The target is the copper chaperone PCu(A)C from Brevundimonas.

Target sequence: MKSQTLIALLPLVVLTACGNADTEPTPVNSGTPVAAADAVCRPTANGRKVTACYLTLTASTDDTLLSASSPASARAGLHESRMESNMMMMHPIEGGLPMRAGVPVAFVPGGNHIMLNDVASPLVDGDSVALTLTFDKAPDLTVTARVGQPVVADAGSAG

Starting minibinder: MMTKEEKKEKIIESLEERGFTDVGFREVSRGDDIYWVFEIPLSEDELRDYRNDGSLVFELFLIIFEYLGEKDEEDQYFYPDENNILHIVVKA

The two are predicted to dock like this:
Amino acid sequence: MKSQTLIALLPLVVLTACGNADTEPTPVNSGTPVAAADAVCRPTANGRKVTACYLTLTASTDDTLLSASSPASARAGLHESRMESNMMMMHPIEGGLPMRAGVPVAFVPGGNHIMLNDVASPLVDGDSVALTLTFDKAPDLTVTARVGQPVVADAGSAG
Amino acid sequence: MMTKEEKKEKIIESLEERGFTDVGFREVSRGDDIYWVFEIPLSEDELRDYRNDGSLVFELFLIIFEYLGEKDEEDQYFYPDENNILHIVVKA
Repeated sequence: MKSQTLIALLPLVVLTACGNADTEPTPVNSGTPVAAADAVCRPTANGRKVTACYLTLTASTDDTLLSASSPASARAGLHESRMESNMMMMHPIEGGLPMRAGVPVAFVPGGNHIMLNDVASPLVDGDSVALTLTFDKAPDLTVTARVGQPVVADAGSAG
Repeated sequence: MMTKEEKKEKIIESLEERGFTDVGFREVSRGDDIYWVFEIPLSEDELRDYRNDGSLVFELFLIIFEYLGEKDEEDQYFYPDENNILHIVVKA
């Protein structure tokens, strides 16, 4: 006789609300140390086998983005652009990109970007590209980027 | 393995395929180092892109990167001159 174990039913299982309590208090996103949004890679054009990808990352705790890879590219890396006195300079990000808890880190044209080199198959508008991001502390994160133009105000705003 | 001359030719070819005409080229000595300078006339719209978001410059960077790889920022940079010619400077 499980008399009072019925009380277990009590559960407050609620815990649940019912059966859903677990989903509310700990959504998958809050269990995910890094969130990614708006991932996009430019098409490869004119027979080129190189392109760039952009996204926004937000870490739940302080971390460092160490590297990026993709099955679409034999060699991917993190890069940044900087404008100083009308001069534009570009170089790889060595040592990773610091991420402060709760502060979005944006990859945008003219700023940080993921470079995809040796892209084996052409990337055309409407395709999807998988990106895998590696962090100092968080587990790897795989996102699906669309192939298209980034949504930030860039050349499109000029035209 | 591509020679330096083959890389230069491929870069110019890629710039022309992108749609630029009248691509200039010169070598510049800085001490014992040799720098390549590619010269690209820009339209007003392209110059505005350069100033506002850099999408065009990033495309040009990808062309250079494919053949010469990454350089330190003092050895690879871009600037437009007063005649709206973009200079692409890279250590050879």

The structures and outcomes described here are predictions from a structural model and have not been tested experimentally.

## Step 1: Position 73

E73I probably gives a worse binder than the starting design, which is the first template. Binder loop residue E73 forms a salt bridge with target R82 and packs against M89. Isoleucine cannot pair with arginine, which may explain why the variant has no reliable pose.

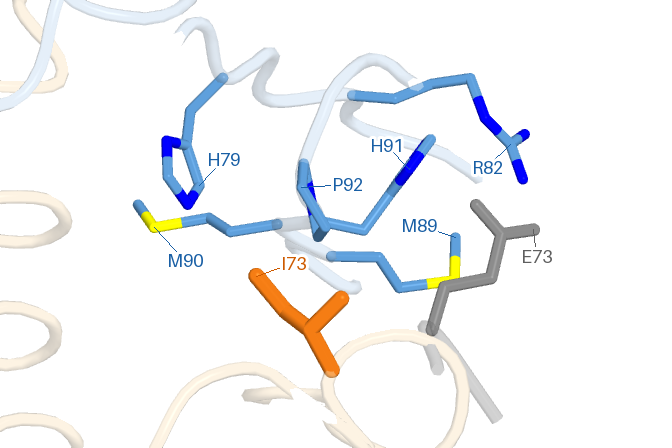
E73I is overlaid on the earlier pose near target R82 and M89, with the old side chain gray, the new one orange and target residues blue. These views use one predicted model apiece and draw its polar contacts as dashes; some don't hold up in repeat predictions, and the text doesn't count them.

## Step 2: Positions 76 and 80

The Q76M/P80T variant is thought to bind about as well as the template, which is retained. Binder loop residue 76 loses a marginal contact with target M89, while residue 80, in strand 3, trades packing against target N86 for a backbone hydrogen bond.

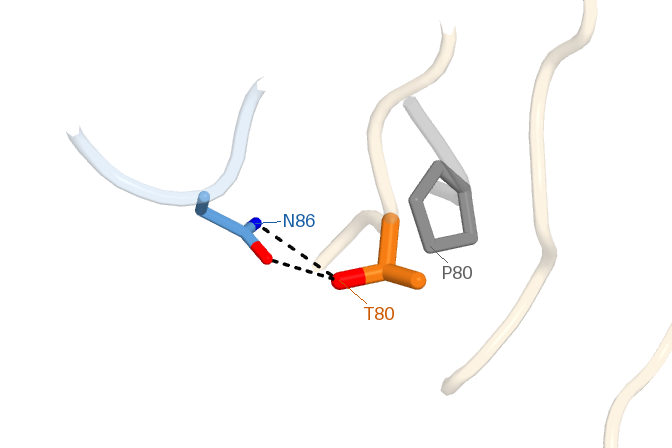
P80T is shown beside target N86.

## Step 3: Positions 50, 53 and 65

With Y50I, D53V and F65W, predicted binding is looser. In the template, Y50 of helix 2 packs against target M83, N86 and M88, loop residue D53 shares a backbone hydrogen bond with target G110, and F65 of helix 3 covers target M115 and N117. The variant cannot be placed confidently, and no single mutation can be blamed.

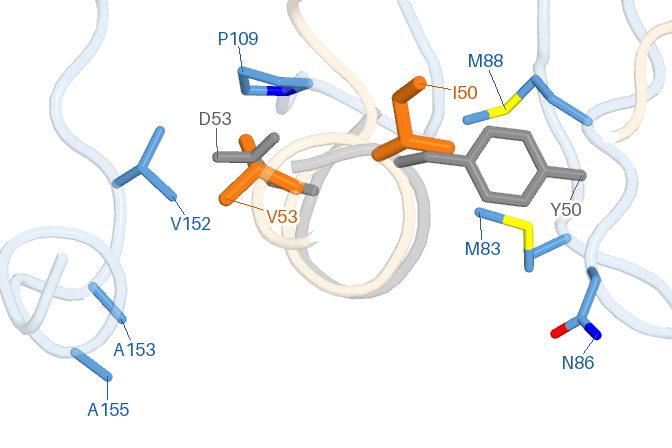
D53V and Y50I are shown near target M83, N86, M88 and P109.

## Step 4: Position 61

F61I is probably a change for the worse. The ring of binder F61, in helix 3, rests on target H79, M90 and M115. Isoleucine leaves the pose uncertain, suggesting that this patch needs a broad, flat side chain rather than hydrophobicity alone.

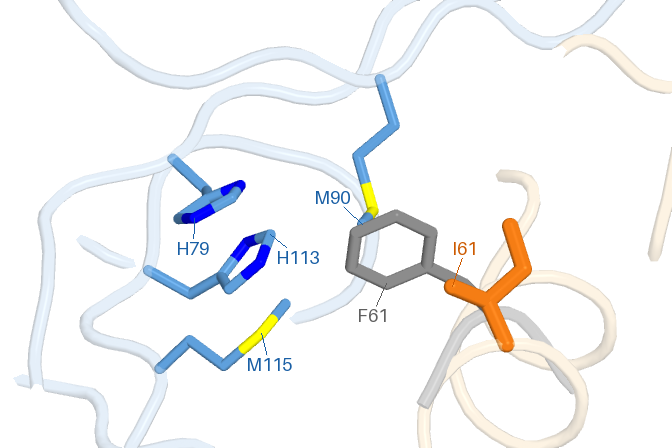
F61I is shown with target H79, M90 and M115.

## Step 5: Positions 49, 62 and 66

D49N, L62Y and E66R are thought to leave the binder less able to bind. Binder L62, in helix 3, packs against target V50 and T51, whereas E66 only grazes V50 and D49 makes no steady contact. No dependable pose emerges; crowding by the tyrosine is one possible cause.

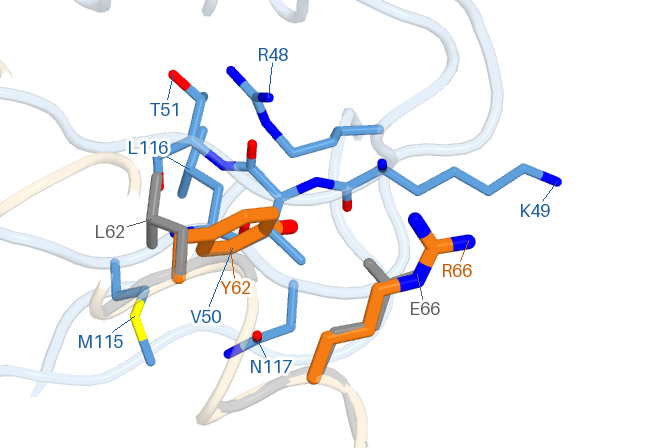
L62Y and E66R are overlaid on the earlier pose near target V50, T51 and N117.

## Step 6: Positions 58 and 65

With F58W and F65S, the binder is expected to bind much like the template, which stays. Binder F58, in helix 3, contacts target A52, M90 and H113. Tryptophan leaves A52, reaches target H79, E80 and M115, and hydrogen-bonds to H113, while binder S65 makes no steady contact. The gain and loss may cancel.

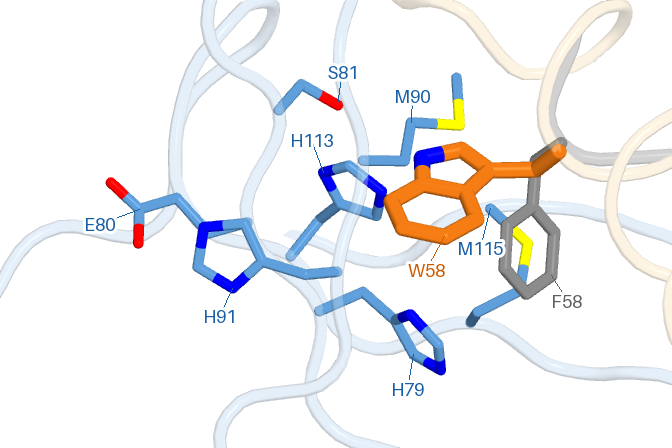
F58W is shown near target H79, M90 and H113, with the old binder overlaid on the new pose.

## Step 7: Positions 58, 62 and 76

F58L, L62S and Q76P probably give a far better binder, and this becomes the template. Binder L58 keeps the phenylalanine's contacts and adds target T51. S62 retains target V50 and hydrogen-bonds to N117, while P76 only brushes the target's methionines.

The pose shifts: binder D53 gains packing on target M88 and E59 on target R48, while the E73 salt bridge disappears. Smaller side chains may let helix 3 seat better, although no mutation is isolated.

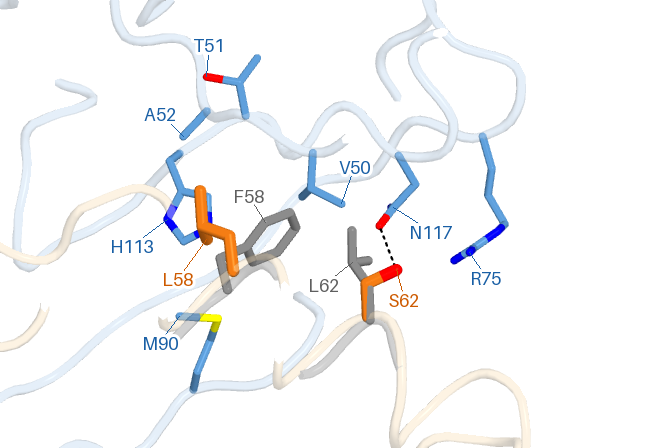
F58L and L62S are shown near target V50, T51, A52 and N117, with the old binder overlaid on the new pose.

## Step 8: Position 78

The F78A variant is thought to be far less able to bind. Binder F78, in strand 3, packs against target M88 and pairs with its backbone. Alanine could form the same hydrogen bond, yet no convincing pose remains, so the ring probably helps hold the strand in place.

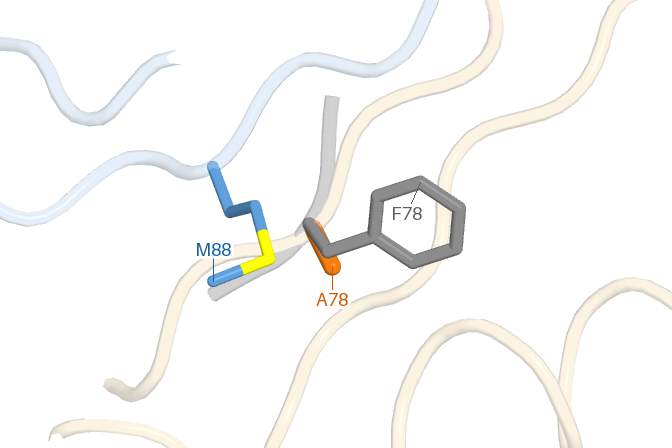
F78A is shown beside target M88.

## Step 9: Position 53

With D53W, predicted binding is tighter, and the variant becomes the template. Binder D53 hydrogen-bonds to target S81 and G110; tryptophan instead spreads across target S81, R82, M88, P109 and G110. Binder F61 and F65 also gain packing, while Y50 loses its hydrogen bonds to the target backbone. Burial of the large indole appears to outweigh the lost polar contacts.

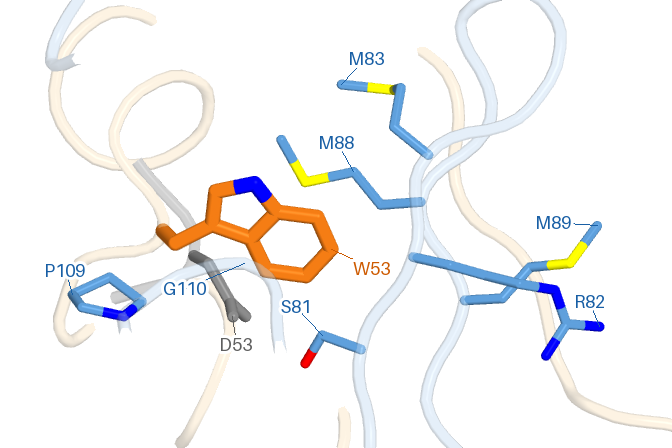
D53W is shown with target S81, R82, M88, P109 and G110.

## Step 10: Position 53

W53N probably makes a far worse binder. Asparagine keeps target P109 and G110 and forms a backbone hydrogen bond with R42, but abandons S81, R82 and M88. Binder Y50 recovers its hydrogen bonds as F61 and F65 lose their added packing, which supports the inference that the indole sustains the better arrangement.

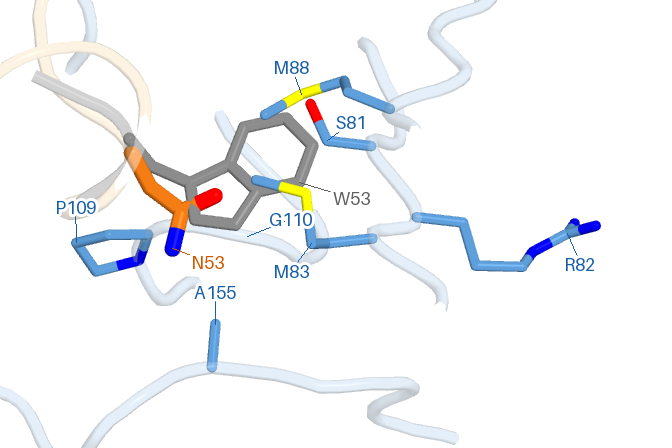
W53N is shown with target S81, R82, M88, P109 and G110.

## Step 11: Positions 46, 78 and 80

E46D, F78A and P80L are thought to weaken binding greatly. Binder E46, in helix 2, has no steady contact, and P80 scarcely meets target N86. The pose is unresolved, as it is with F78A alone, so that mutation could account for the result.

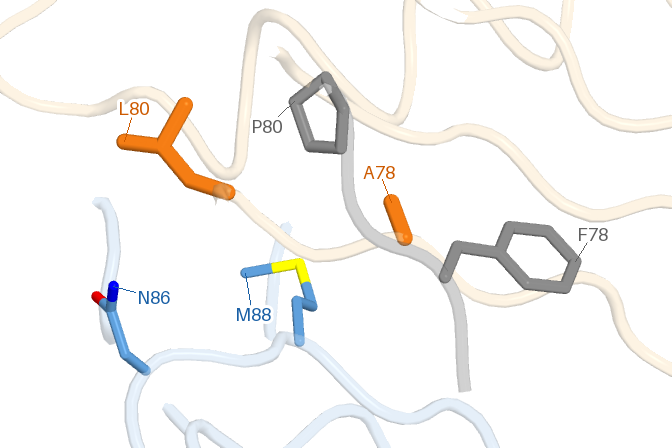
F78A and P80L are shown with target N86 and M88.

## Step 12: Positions 54 and 78

With G54L and F78H, modelled binding is much looser, and no pose is well defined. Binder loop residue G54 lies at the edge of target R42. Leucine may restrict the loop, or polar histidine may support the strand pairing with target M88 less well than phenylalanine.

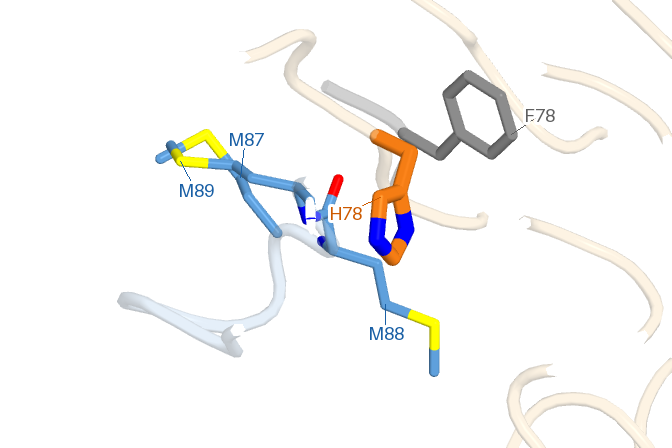
F78H is overlaid on the earlier pose beside target M87, M88 and M89.

## Step 13: Positions 46, 54 and 56

E46D, G54F and L56A probably yield a far worse binder. Binder G54 and L56 only skim target R42 and R48, respectively, so lost contacts hardly explain the uncertain pose. The mutations may instead disturb the binder where its loop enters helix 3.

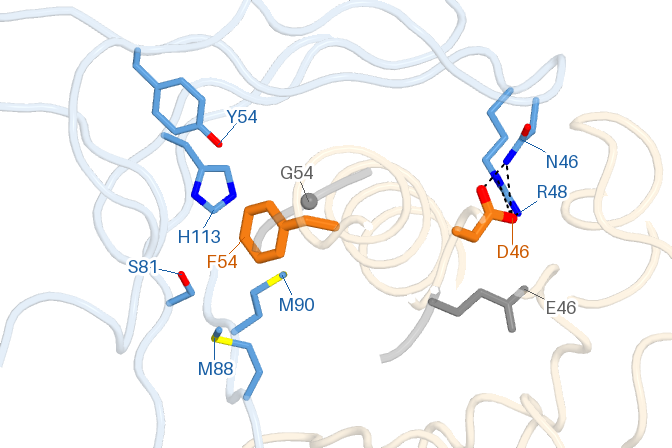
G54F and E46D are shown with target R48, Y54, S81 and M88.

## Step 14: Positions 52 and 77

The N52E/Y77M variant is thought to be less able to bind. Binder E52, in helix 2, gains a backbone hydrogen bond to target R42, and M77, in strand 3, preserves the tyrosine's packing against target M87 and M89. Binder F61 loses target M89, however, and F65 loses H79 and M90, which may explain the decline.

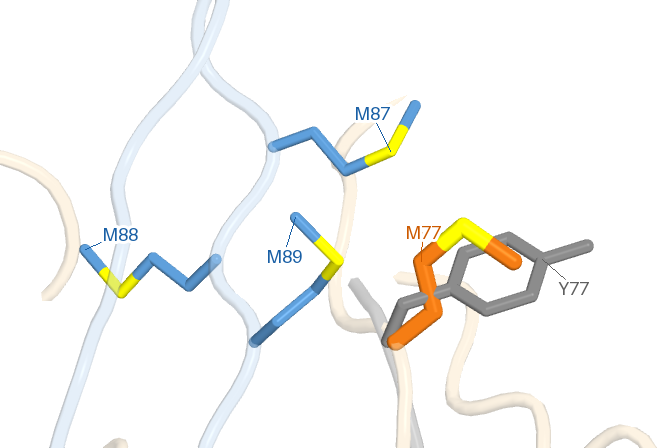
Y77M is shown with target M87, M88 and M89.

## Step 15: Positions 53 and 77

With W53N and Y77M, predicted binding is much looser. Binder N53 hydrogen-bonds to target D154 but gives up S81, R82 and M88, while M77 retains only target M87. The result resembles that of W53N alone.

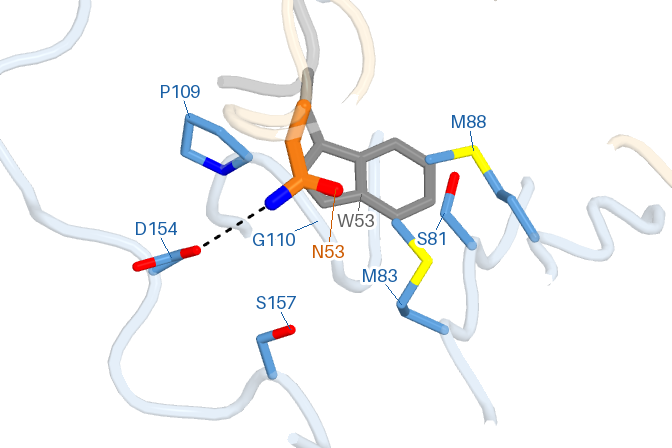
W53N is shown with target S81, M88, P109, G110 and D154.

## Step 16: Positions 53 and 71

W53N with K71I probably gives a far worse binder. Binder loop residue 71 merely exchanges a glancing contact with target H91 for one with P92. The pose shifts, and binder S62 loses its hydrogen bond to target N117. Removal of the indole is again a likely cause.

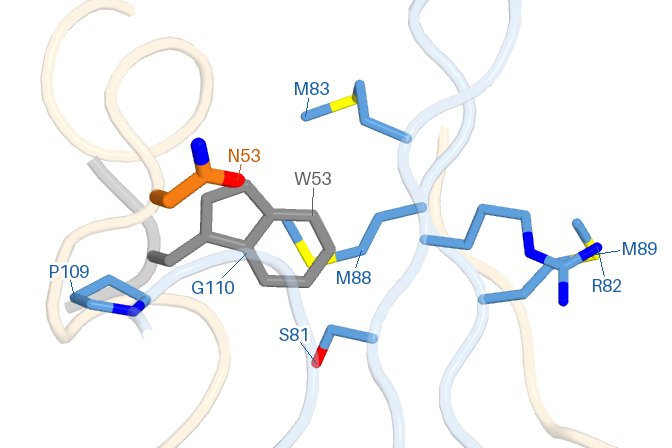
W53N is shown with target S81, R82, M88, P109 and G110.

## Step 17: Positions 72 and 77

D72Q and Y77M are thought to leave the binder better able to bind, and both are carried forward. Binder loop residue D72 lies near the similarly charged target E94, and neutral glutamine removes this likely repulsion. Binder M77 keeps target M87 and M89, E70 gains a salt bridge with target R75, and K71 packs against E94. Since Y77M also appears in poorer variants, charge relief is the more plausible explanation, though it is not tested alone.

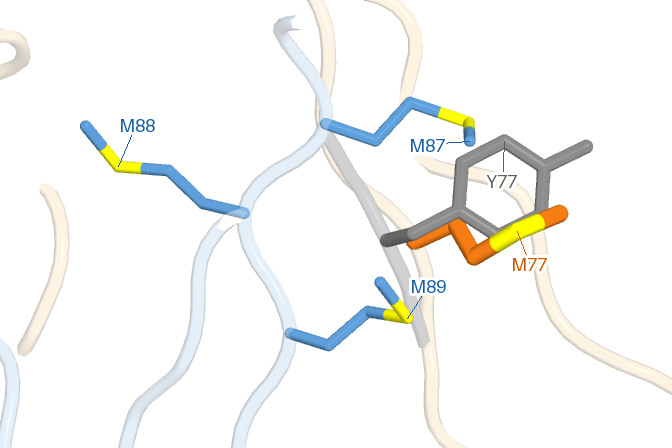
Y77M is shown with target M87, M88 and M89.

## What the predictions favor

The best design carries D53W, F58L, L62S, D72Q, Q76P and Y77M. It is predicted to bind far better than the starting design, with a confidently modelled interface.

Final sequence: MMTKEEKKEKIIESLEERGFTDVGFREVSRGDDIYWVFEIPLSEDELRDYRNWGSLVLELFSIIFEYLGEKQEEDPMFYPDENNILHIVVKA

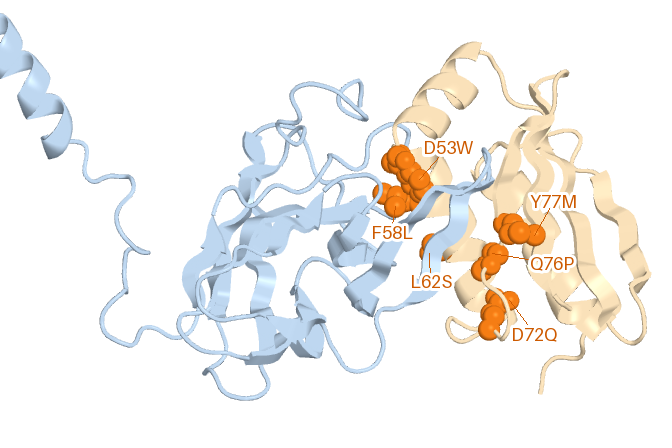
The final complex shows the target in pale blue, the binder in pale orange and the mutated side chains as orange spheres.

The predictions favor nonpolar coverage of the target's methionine-rich surface. Binder position 53 prefers tryptophan, spanning target S81, R82, M83, M88, P109 and G110. Phenylalanine suits position 61, over target M89 and M90, and position 78, whose backbone pairs with target M88. Tyrosine or methionine at 77 can cover target M87 and M89.

In helix 3, leucine at 58 and serine at 62 are favored as part of a combination, packing against target T51 and A52 and hydrogen-bonding to N117, respectively. At the rim, acidic binder residues 70 and 75 complement target R75 and R82.

The models argue against shrinking the aromatic residues at binder positions 53, 61 and 78. Less certainly, they discourage replacing binder G54 with a bulky residue or placing a negative charge beside target E94.